# Side-chain edits in a minibinder against a Pseudofrankia TIR domain-containing protein

Target sequence: MRDFFVSAAEDDQGWGSWIAWYLTKEGYTVRLESWALLAGSRSVEVLNEALESSKRTIAVLSPAYLASKQVQTAWGNAWLDDPAGLERTLIPVRVAPCEPGGLLRGIRYIDLVGLREDAARQYLVEQIRRAVDGRYRPTTAPPFPGPS

Starting 78-residue minibinder: SDADDAGLPPVARYARKWRRTQLQWAPQLLRELAAIEAAGGSAEELDRAFDEYRRFFRDVFGVPDEEFLRLVREAMRQ

Backbone model:
């Protein structure tokens, strides 16, 4: 069972791999929506197995993601199977300005838009750890508590 | 490449875009190895960095070691 499956639109594989990189550095097991070494096999079954073999799914939110029929199909299947489970296991990460609607409208997302790379990395890792823990989180927000 | 990609079957289009993403990571590995060496890093540090990228390609991209090595060699020629 992998910790995360990263779902990204075709044009956002750079963001998908960036996210996957820093999560693997935190010790999580991650699979990105993959190509091709699976292409000589039953690729649809392998993709479905990847979705079912992961504890959580990271959805890379972008205009392309919201418009993708392949992504919409994967979402529709997961939603029909277990809507409440989807809300607990789906972690949207917004990487470009976009307005999520429909099923995503009520789900809180990790927003990276406007952050420089170092801040985006720190925020991503912190928010992902909070999602896994399910209890308490520090945000990027608290200033240092120093005595001054 | 967008127009060329649009004419391909979906599997082939994914393959080309996926490989472009993979190719971006090989130069990053080479820069990291060079930085470790310039800082006086040990052979163990170099091996660890290389192995981290190898596992990343294997586990995240599904790229077997043989293909990873080929990608790294190609990046070294540039």
């Amino acid at each position: 069972m992998r910790d995360f499956f990263v779902s990204a639109a075709e044009d956002d594989q750079g963001w998908g791999s960036w996210i996957a990189w820093y999560l693997t550095k935190e010790g999580y097991t991650v699979r990105l929506e993959s190509w091709a070494l699976l292409a000589g096999s039953r690729s649809v079954e392998v993709l479905n197995e990847a979705l079912e073999s992961s504890k959580r799914t990271i959805a890379v939110l972008s205009p392309a993601y919201l418009a993708s029929k392949q992504v919409q199909t994967a979402w529709g299947n997961a939603w029909l199977d277990d809507p409440a489970g989807l809300e607990r296991t789906l972690i949207p990460v917004r990487v470009a300005p976009c307005e999520p609607g429909g099923l995503l409208r009520g789900i809180r997302y990790i927003d990276l838009v406007g952050l420089r790379e170092d801040a985006a990395r720190q925020y991503l890792v912190e928010q992902i750890r909070r999602a896994v823990d399910g209890r308490y989180r520090p945000t990027t927000a608290p200033p240092f508590p120093g005595p001054s | 490449s967008d127009a060329d990609d649009a004419g391909l079957p979906p599997v082939a289009r994914y393959a080309r875009k996926w490989r472009r993403t993979q190719l971006q990571w090989a130069p990053q590995l080479l820069r990291e190895l060079a930085a470790i060496e310039a800082a006086g890093g040990s052979a163990e540090e170099l091996d660890r960095a290389f192995d981290e990228y190898r596992r990343f390609f294997r586990d995240v991209f599904g790229v077997p070691d043989e293909e990873f090595l080929r990608l790294v060699r190609e990046a070294m020629r540039q």

The site on this TIR domain-containing protein combined an acidic loop (E10, D11), a helix (Q13, S17, A20, W21, K25), a strand (V30 to L32) and the residues just beyond it. The binder's first helix lay against the loop and reached the target helix, while its second met the target's W21, K25 and strand.

All structures and outcomes here were predicted by a model, and none was measured. Each variant was made from, and compared with, the best design up to that point, called the parent.

## A15T

As a result of A15T, predicted affinity held about steady, and the parent was retained. Neither alanine nor threonine at this first-helix position made lasting contact with the target.

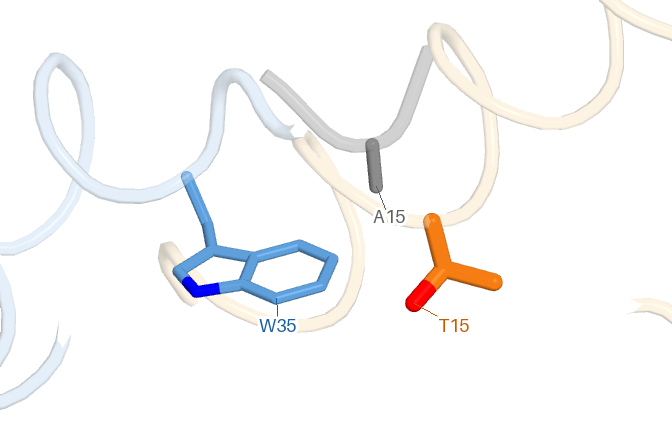
A15T near the target's W35, with the old side chain gray, the new one orange and target residues blue. Throughout, dashed lines are the polar contacts of just the one model drawn; the text follows the consensus of the predictions, so the two can differ.

## W18R

Predicted affinity after W18R stood above that of the parent. In the binder's first helix, tryptophan had rested against the target's Q13, L32, E33 and S34. Arginine instead hydrogen-bonded to Q13 and the L32 backbone, and binder Y14 gained contact with target S34 and L37. A long, flexible donor appeared to suit these polar groups better than a bulky ring. The edit was carried forward.

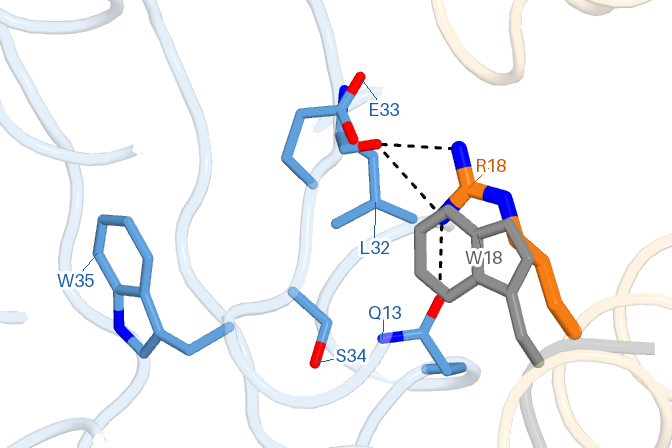
W18R with the target's Q13, L32, E33, S34 and W35.

## E52D/Y53M

E52D/Y53M was expected to weaken binding and was discarded. Both second-helix positions still touched the target's W21, but the shorter aspartate lost the salt bridge to target K25, which paired with binder E32 instead. Binder R18 also lost its hydrogen bonds, and binder Y14 its contact with target E10. Reduced reach or the missing aromatic ring could have been responsible.

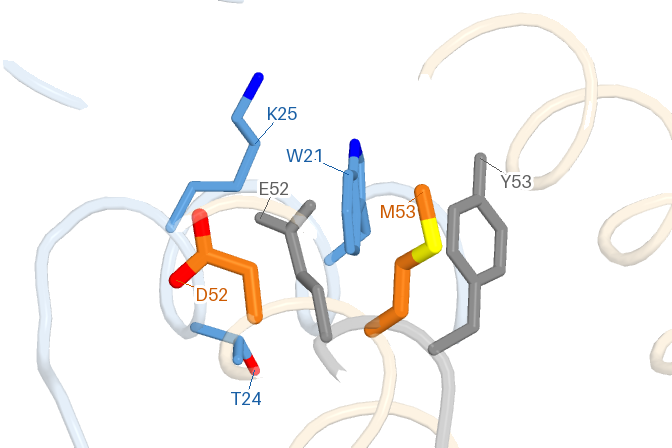
E52D/Y53M with the target's W21, T24 and K25.

## R18M/F57L

Introduced into this binder, R18M/F57L was a large setback for predicted binding and was dropped. The variant could not be placed reliably on the target. Methionine cannot supply arginine's hydrogen bonds to target Q13 and L32, whereas F57, in the second helix, had made no persistent target contact. This pair alone could not apportion the loss.

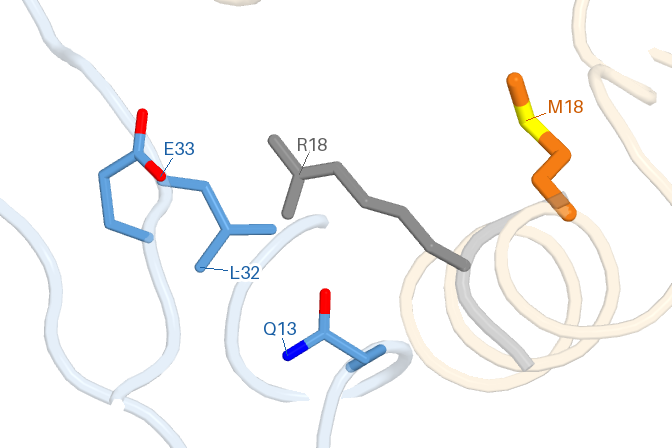
R18M, superimposed on the parent's pose, with the target's Q13, L32 and E33.

## K17A

Due to K17A, the modelled interaction was reinforced, and this variant became the parent. The first-helix lysine had formed salt bridges with the target's E10 and D11, while alanine merely rested against E10. The contacts did not explain the gain, although exposed salt bridges often contribute little and alanine favors helices.

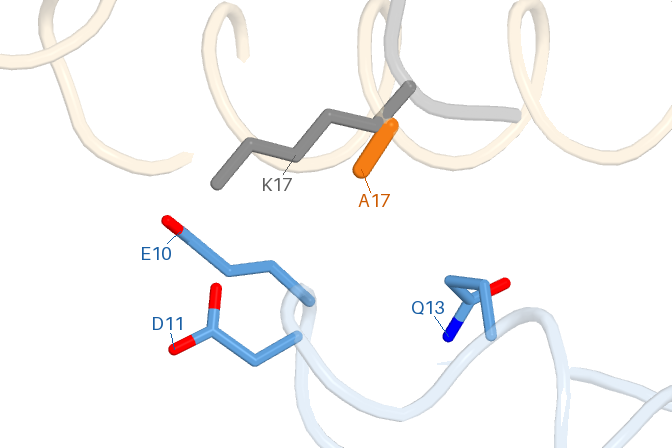
K17A with the target's E10, D11 and Q13.

## F57L

As a result of F57L, predicted affinity decreased sharply, so phenylalanine stayed. Neither side chain engaged the target steadily, yet binder Y14 lost contact with target S34 and binder R18 moved away from target R31. The ring may have supported the binder's own core. This edit might therefore have accounted for much of the earlier R18M/F57L loss.

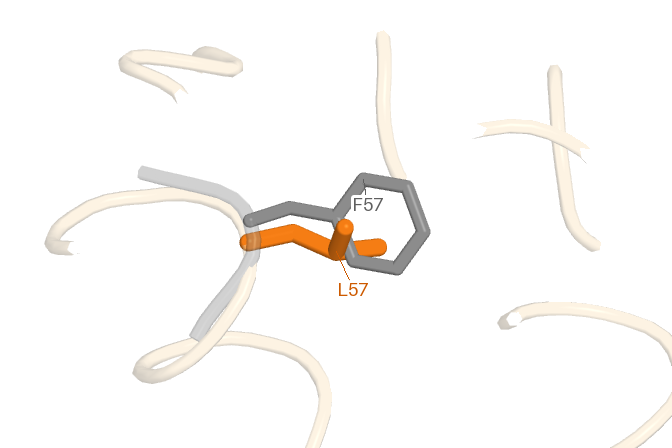
F57L, with no target residue close enough to draw.

## A3P/D4A

Predicted affinity after A3P/D4A exceeded that of the parent, and both edits were kept. These N-terminal loop positions stayed clear of the target, but the backbone of binder S1 gained a hydrogen bond to target D11. Proline may have stiffened the tail, or removing an aspartate may have eased its approach to the acidic loop; the two were not separated.

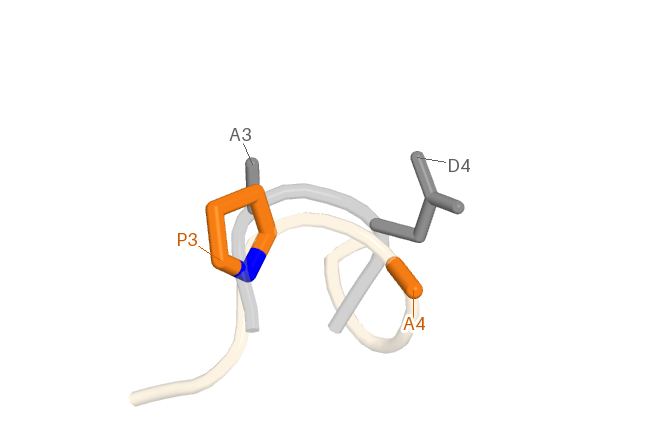
A3P/D4A, with no target residue in range.

## E44G

E44G was expected to leave binding much as it was and was not adopted. This second-helix position lay off the interface with either residue, and glycine's usual cost to a helix was not evident.

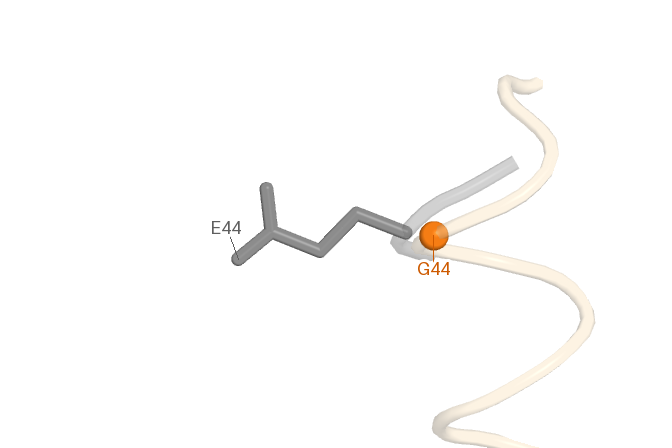
E44G, with no target residue near enough to show.

## F56I

Introduced into this binder, F56I was a severe setback for modelled binding and was rejected. From the second helix, phenylalanine had nestled against the target's A20 and W21; with isoleucine, no dependable complex emerged. A branched aliphatic side chain probably could not replace the ring's reach and flat surface.

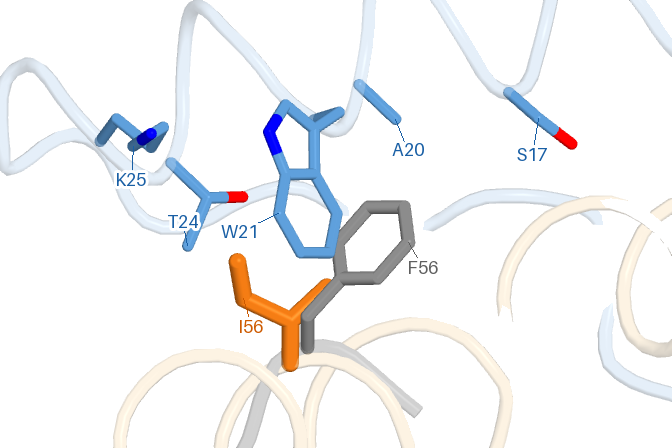
F56I with the target's S17, A20, W21, T24 and K25.

## A43E

Due to A43E, the predicted interaction was essentially undisturbed, and the parent stood. Neither residue at this second-helix position engaged the target, so the added charge had no partner there.

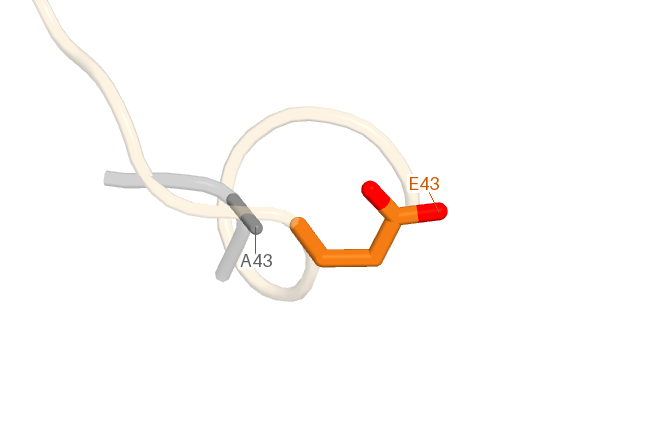
A43E, with no target residue within drawing distance.

## F56A

As a result of F56A, predicted affinity fell steeply, and the edit was discarded. Alanine removed the ring that had covered target A20 and W21, and the binding mode again became uncertain. Together with F56I, this suggested that the patch needed a large, probably aromatic, side chain.

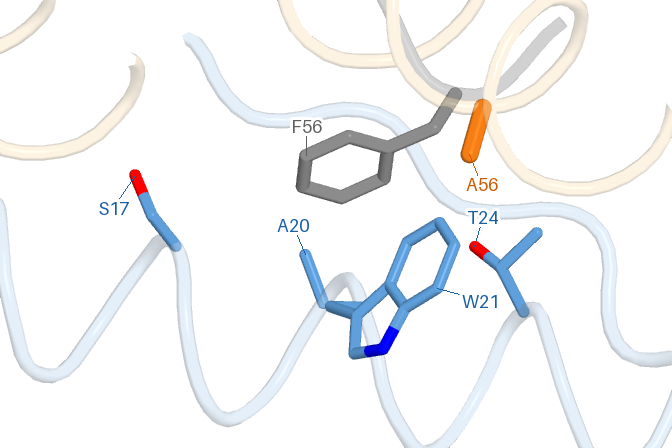
F56A with the target's S17, A20, W21 and T24.

## A17K

Predicted affinity after A17K stood below that of the parent, so alanine remained. Lysine restored the salt bridges to target E10 and D11, and binder Y14 gained contacts with target Q13 and the S34 backbone. However, binder S1 lost its hydrogen bond to D11. Competition for D11 could not be the whole explanation, since alanine had been preferred before that bond appeared.

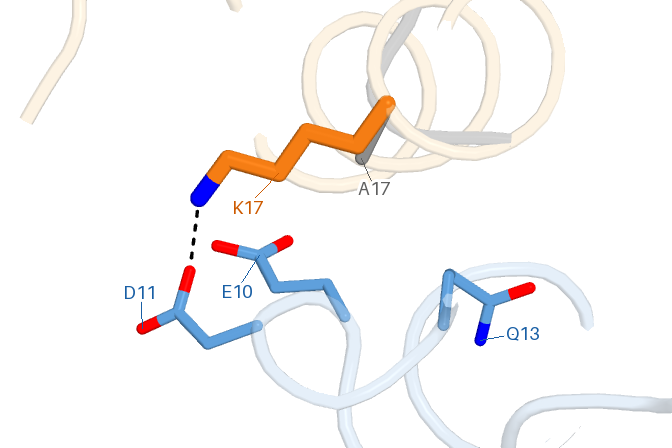
A17K with the target's E10, D11 and Q13.

## P27R

P27R was expected to improve binding and was carried forward. Neither residue made sustained contact with the target, so the interface offered no explanation. Replacing a proline within the first helix may have steadied the segment near binder W25, which met the target's S17 and W21.

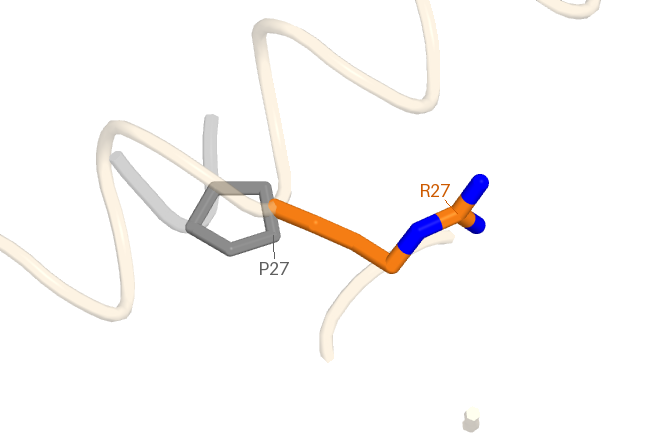
P27R, with no target residue close enough to appear.

## Y14F/A17K

Introduced into this binder, Y14F/A17K was a setback for predicted binding and was not kept. The first-helix tyrosine had touched the target's A9, E10 and A36 and hydrogen-bonded to the E10 backbone. Phenylalanine, lacking the hydroxyl, lost that bond and lay against target E10, Q13 and S34, while lysine again paired with E10 and D11. Because A17K had been unfavorable alone, the cost of Y14F remained uncertain.

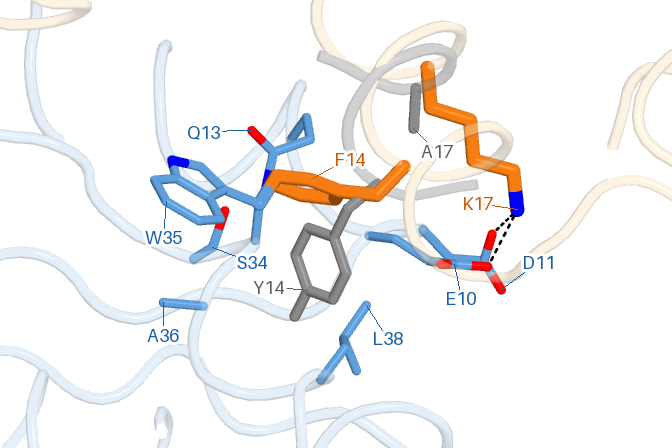
Y14F/A17K with the target's E10, D11, Q13, S34, W35, A36 and L38.

## R13N/G62W

Due to R13N/G62W, the modelled interaction was badly undermined, and the pair was rejected. In the first helix, arginine's salt bridge to target E10 gave way to a glancing contact from the short, neutral asparagine. In the loop after the second helix, glycine had only grazed target R31, whereas tryptophan leaned on R31 and L37. The lost charge pair or the added bulk could have explained the decline.

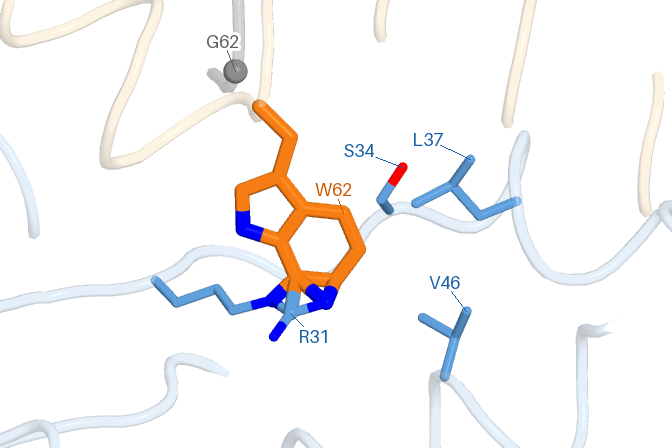
G62W with the target's R31, S34, L37 and V46.

## F61E

As a result of F61E, predicted affinity dropped markedly, and phenylalanine was retained. At the end of the second helix, the ring had sat against the target's S17 and L32. Glutamate hydrogen-bonded to S17 but left L32, while binder W25 lost its own bond to S17 and binder V60 lost contact with target A20. A charge seemed poorly tolerated in this largely nonpolar cluster.

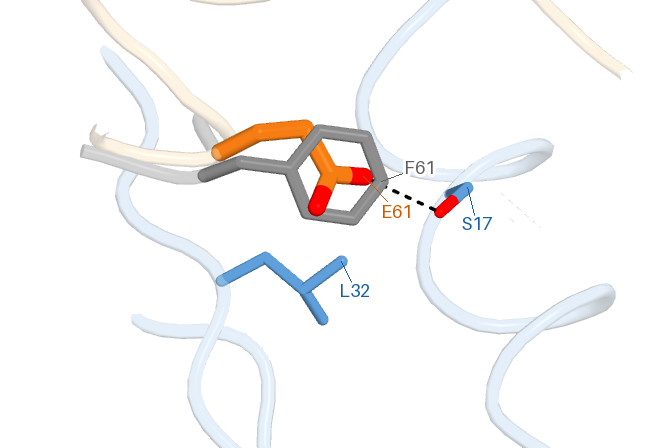
F61E with the target's S17 and L32.

## A15V/G62A

Predicted affinity after A15V/G62A stood about level with that of the parent, which was left unchanged. Binder position 15 remained off the interface, and alanine at 62 brushed target R31 as glycine had. Glycine was thus apparently not essential to this loop.

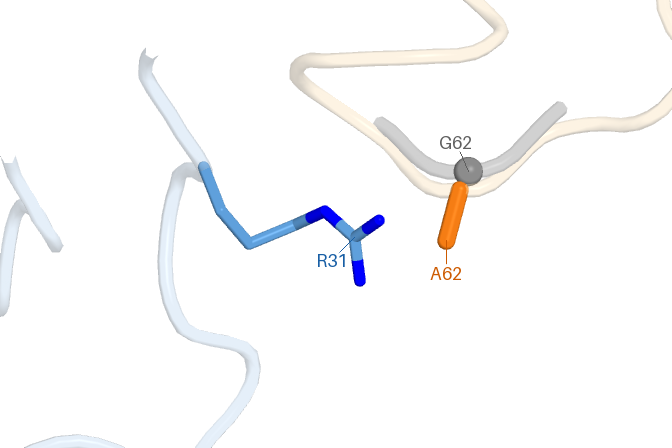
G62A with the target's R31.

## Y14W/F61M

Y14W/F61M was expected to weaken binding and was set aside. Tryptophan touched target E10, S34 and L37 but lacked tyrosine's bond to the E10 backbone. Methionine only skimmed target R31 and L32, where phenylalanine had fitted against S17 and L32. Binder R18 also lost its hydrogen bonds, and binder R13 its close packing with target E10. Either edit could have caused these shifts.

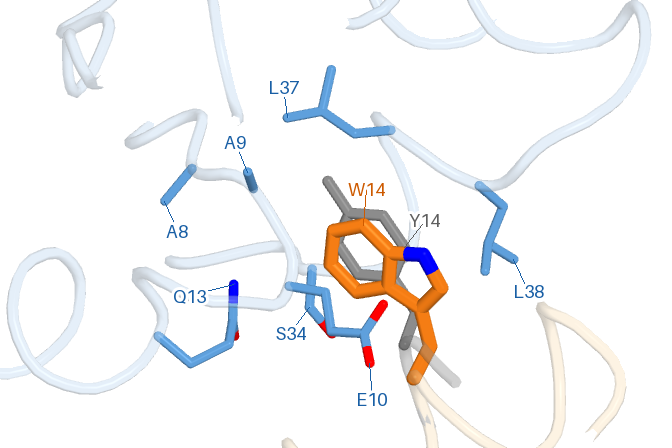
Y14W with the target's A8, A9, E10, Q13, S34, L37 and L38.

## The resulting design

The best design carried A3P/D4A/K17A/W18R/P27R. It was predicted to bind far better than the starting binder, with a confidently modelled interface.

Its sequence was: SDPADAGLPPVARYARARRRTQLQWARQLLRELAAIEAAGGSAEELDRAFDEYRRFFRDVFGVPDEEFLRLVREAMRQ

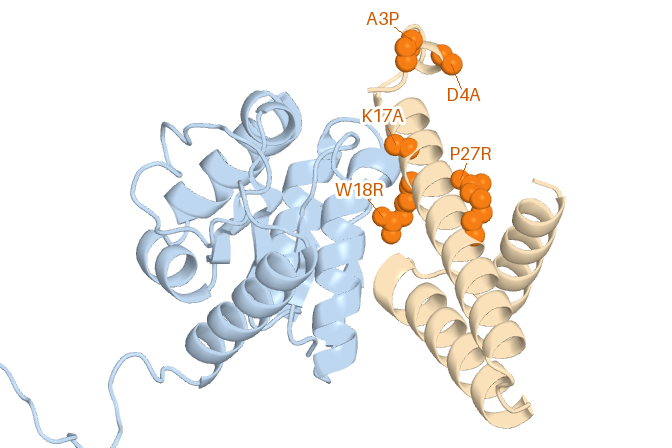
The final complex, with the target pale blue, the binder pale orange and side chains differing from the start as orange spheres.

## What the target asked of a binder

The predictions favored a nonpolar center, with binder F56 against target A20 and W21 and binder F61 against target S17 and L32. Binder W25, Y53 and V60 surrounded these rings, with V60 also joining the L32 backbone by a hydrogen bond, although none of the three was edited alone.

At the polar edge, they favored a long hydrogen-bond donor, arginine, at binder position 18 for target Q13 and L32, and a small residue, alanine, at binder position 17. Binder R13 and Y14 at target E10, and binder E52 at target K25, appeared worth keeping, though the evidence came only from paired edits. Away from direct contact, the predictions favored phenylalanine at binder position 57, arginine over proline at 27, and the P3/A4 tail. Binder positions 15, 43 and 44 tolerated the substitutions tried.

They disfavored smaller aliphatic replacements for binder F56 or F57, an acid at position 61, and lysine at position 17, despite the salt bridges it formed.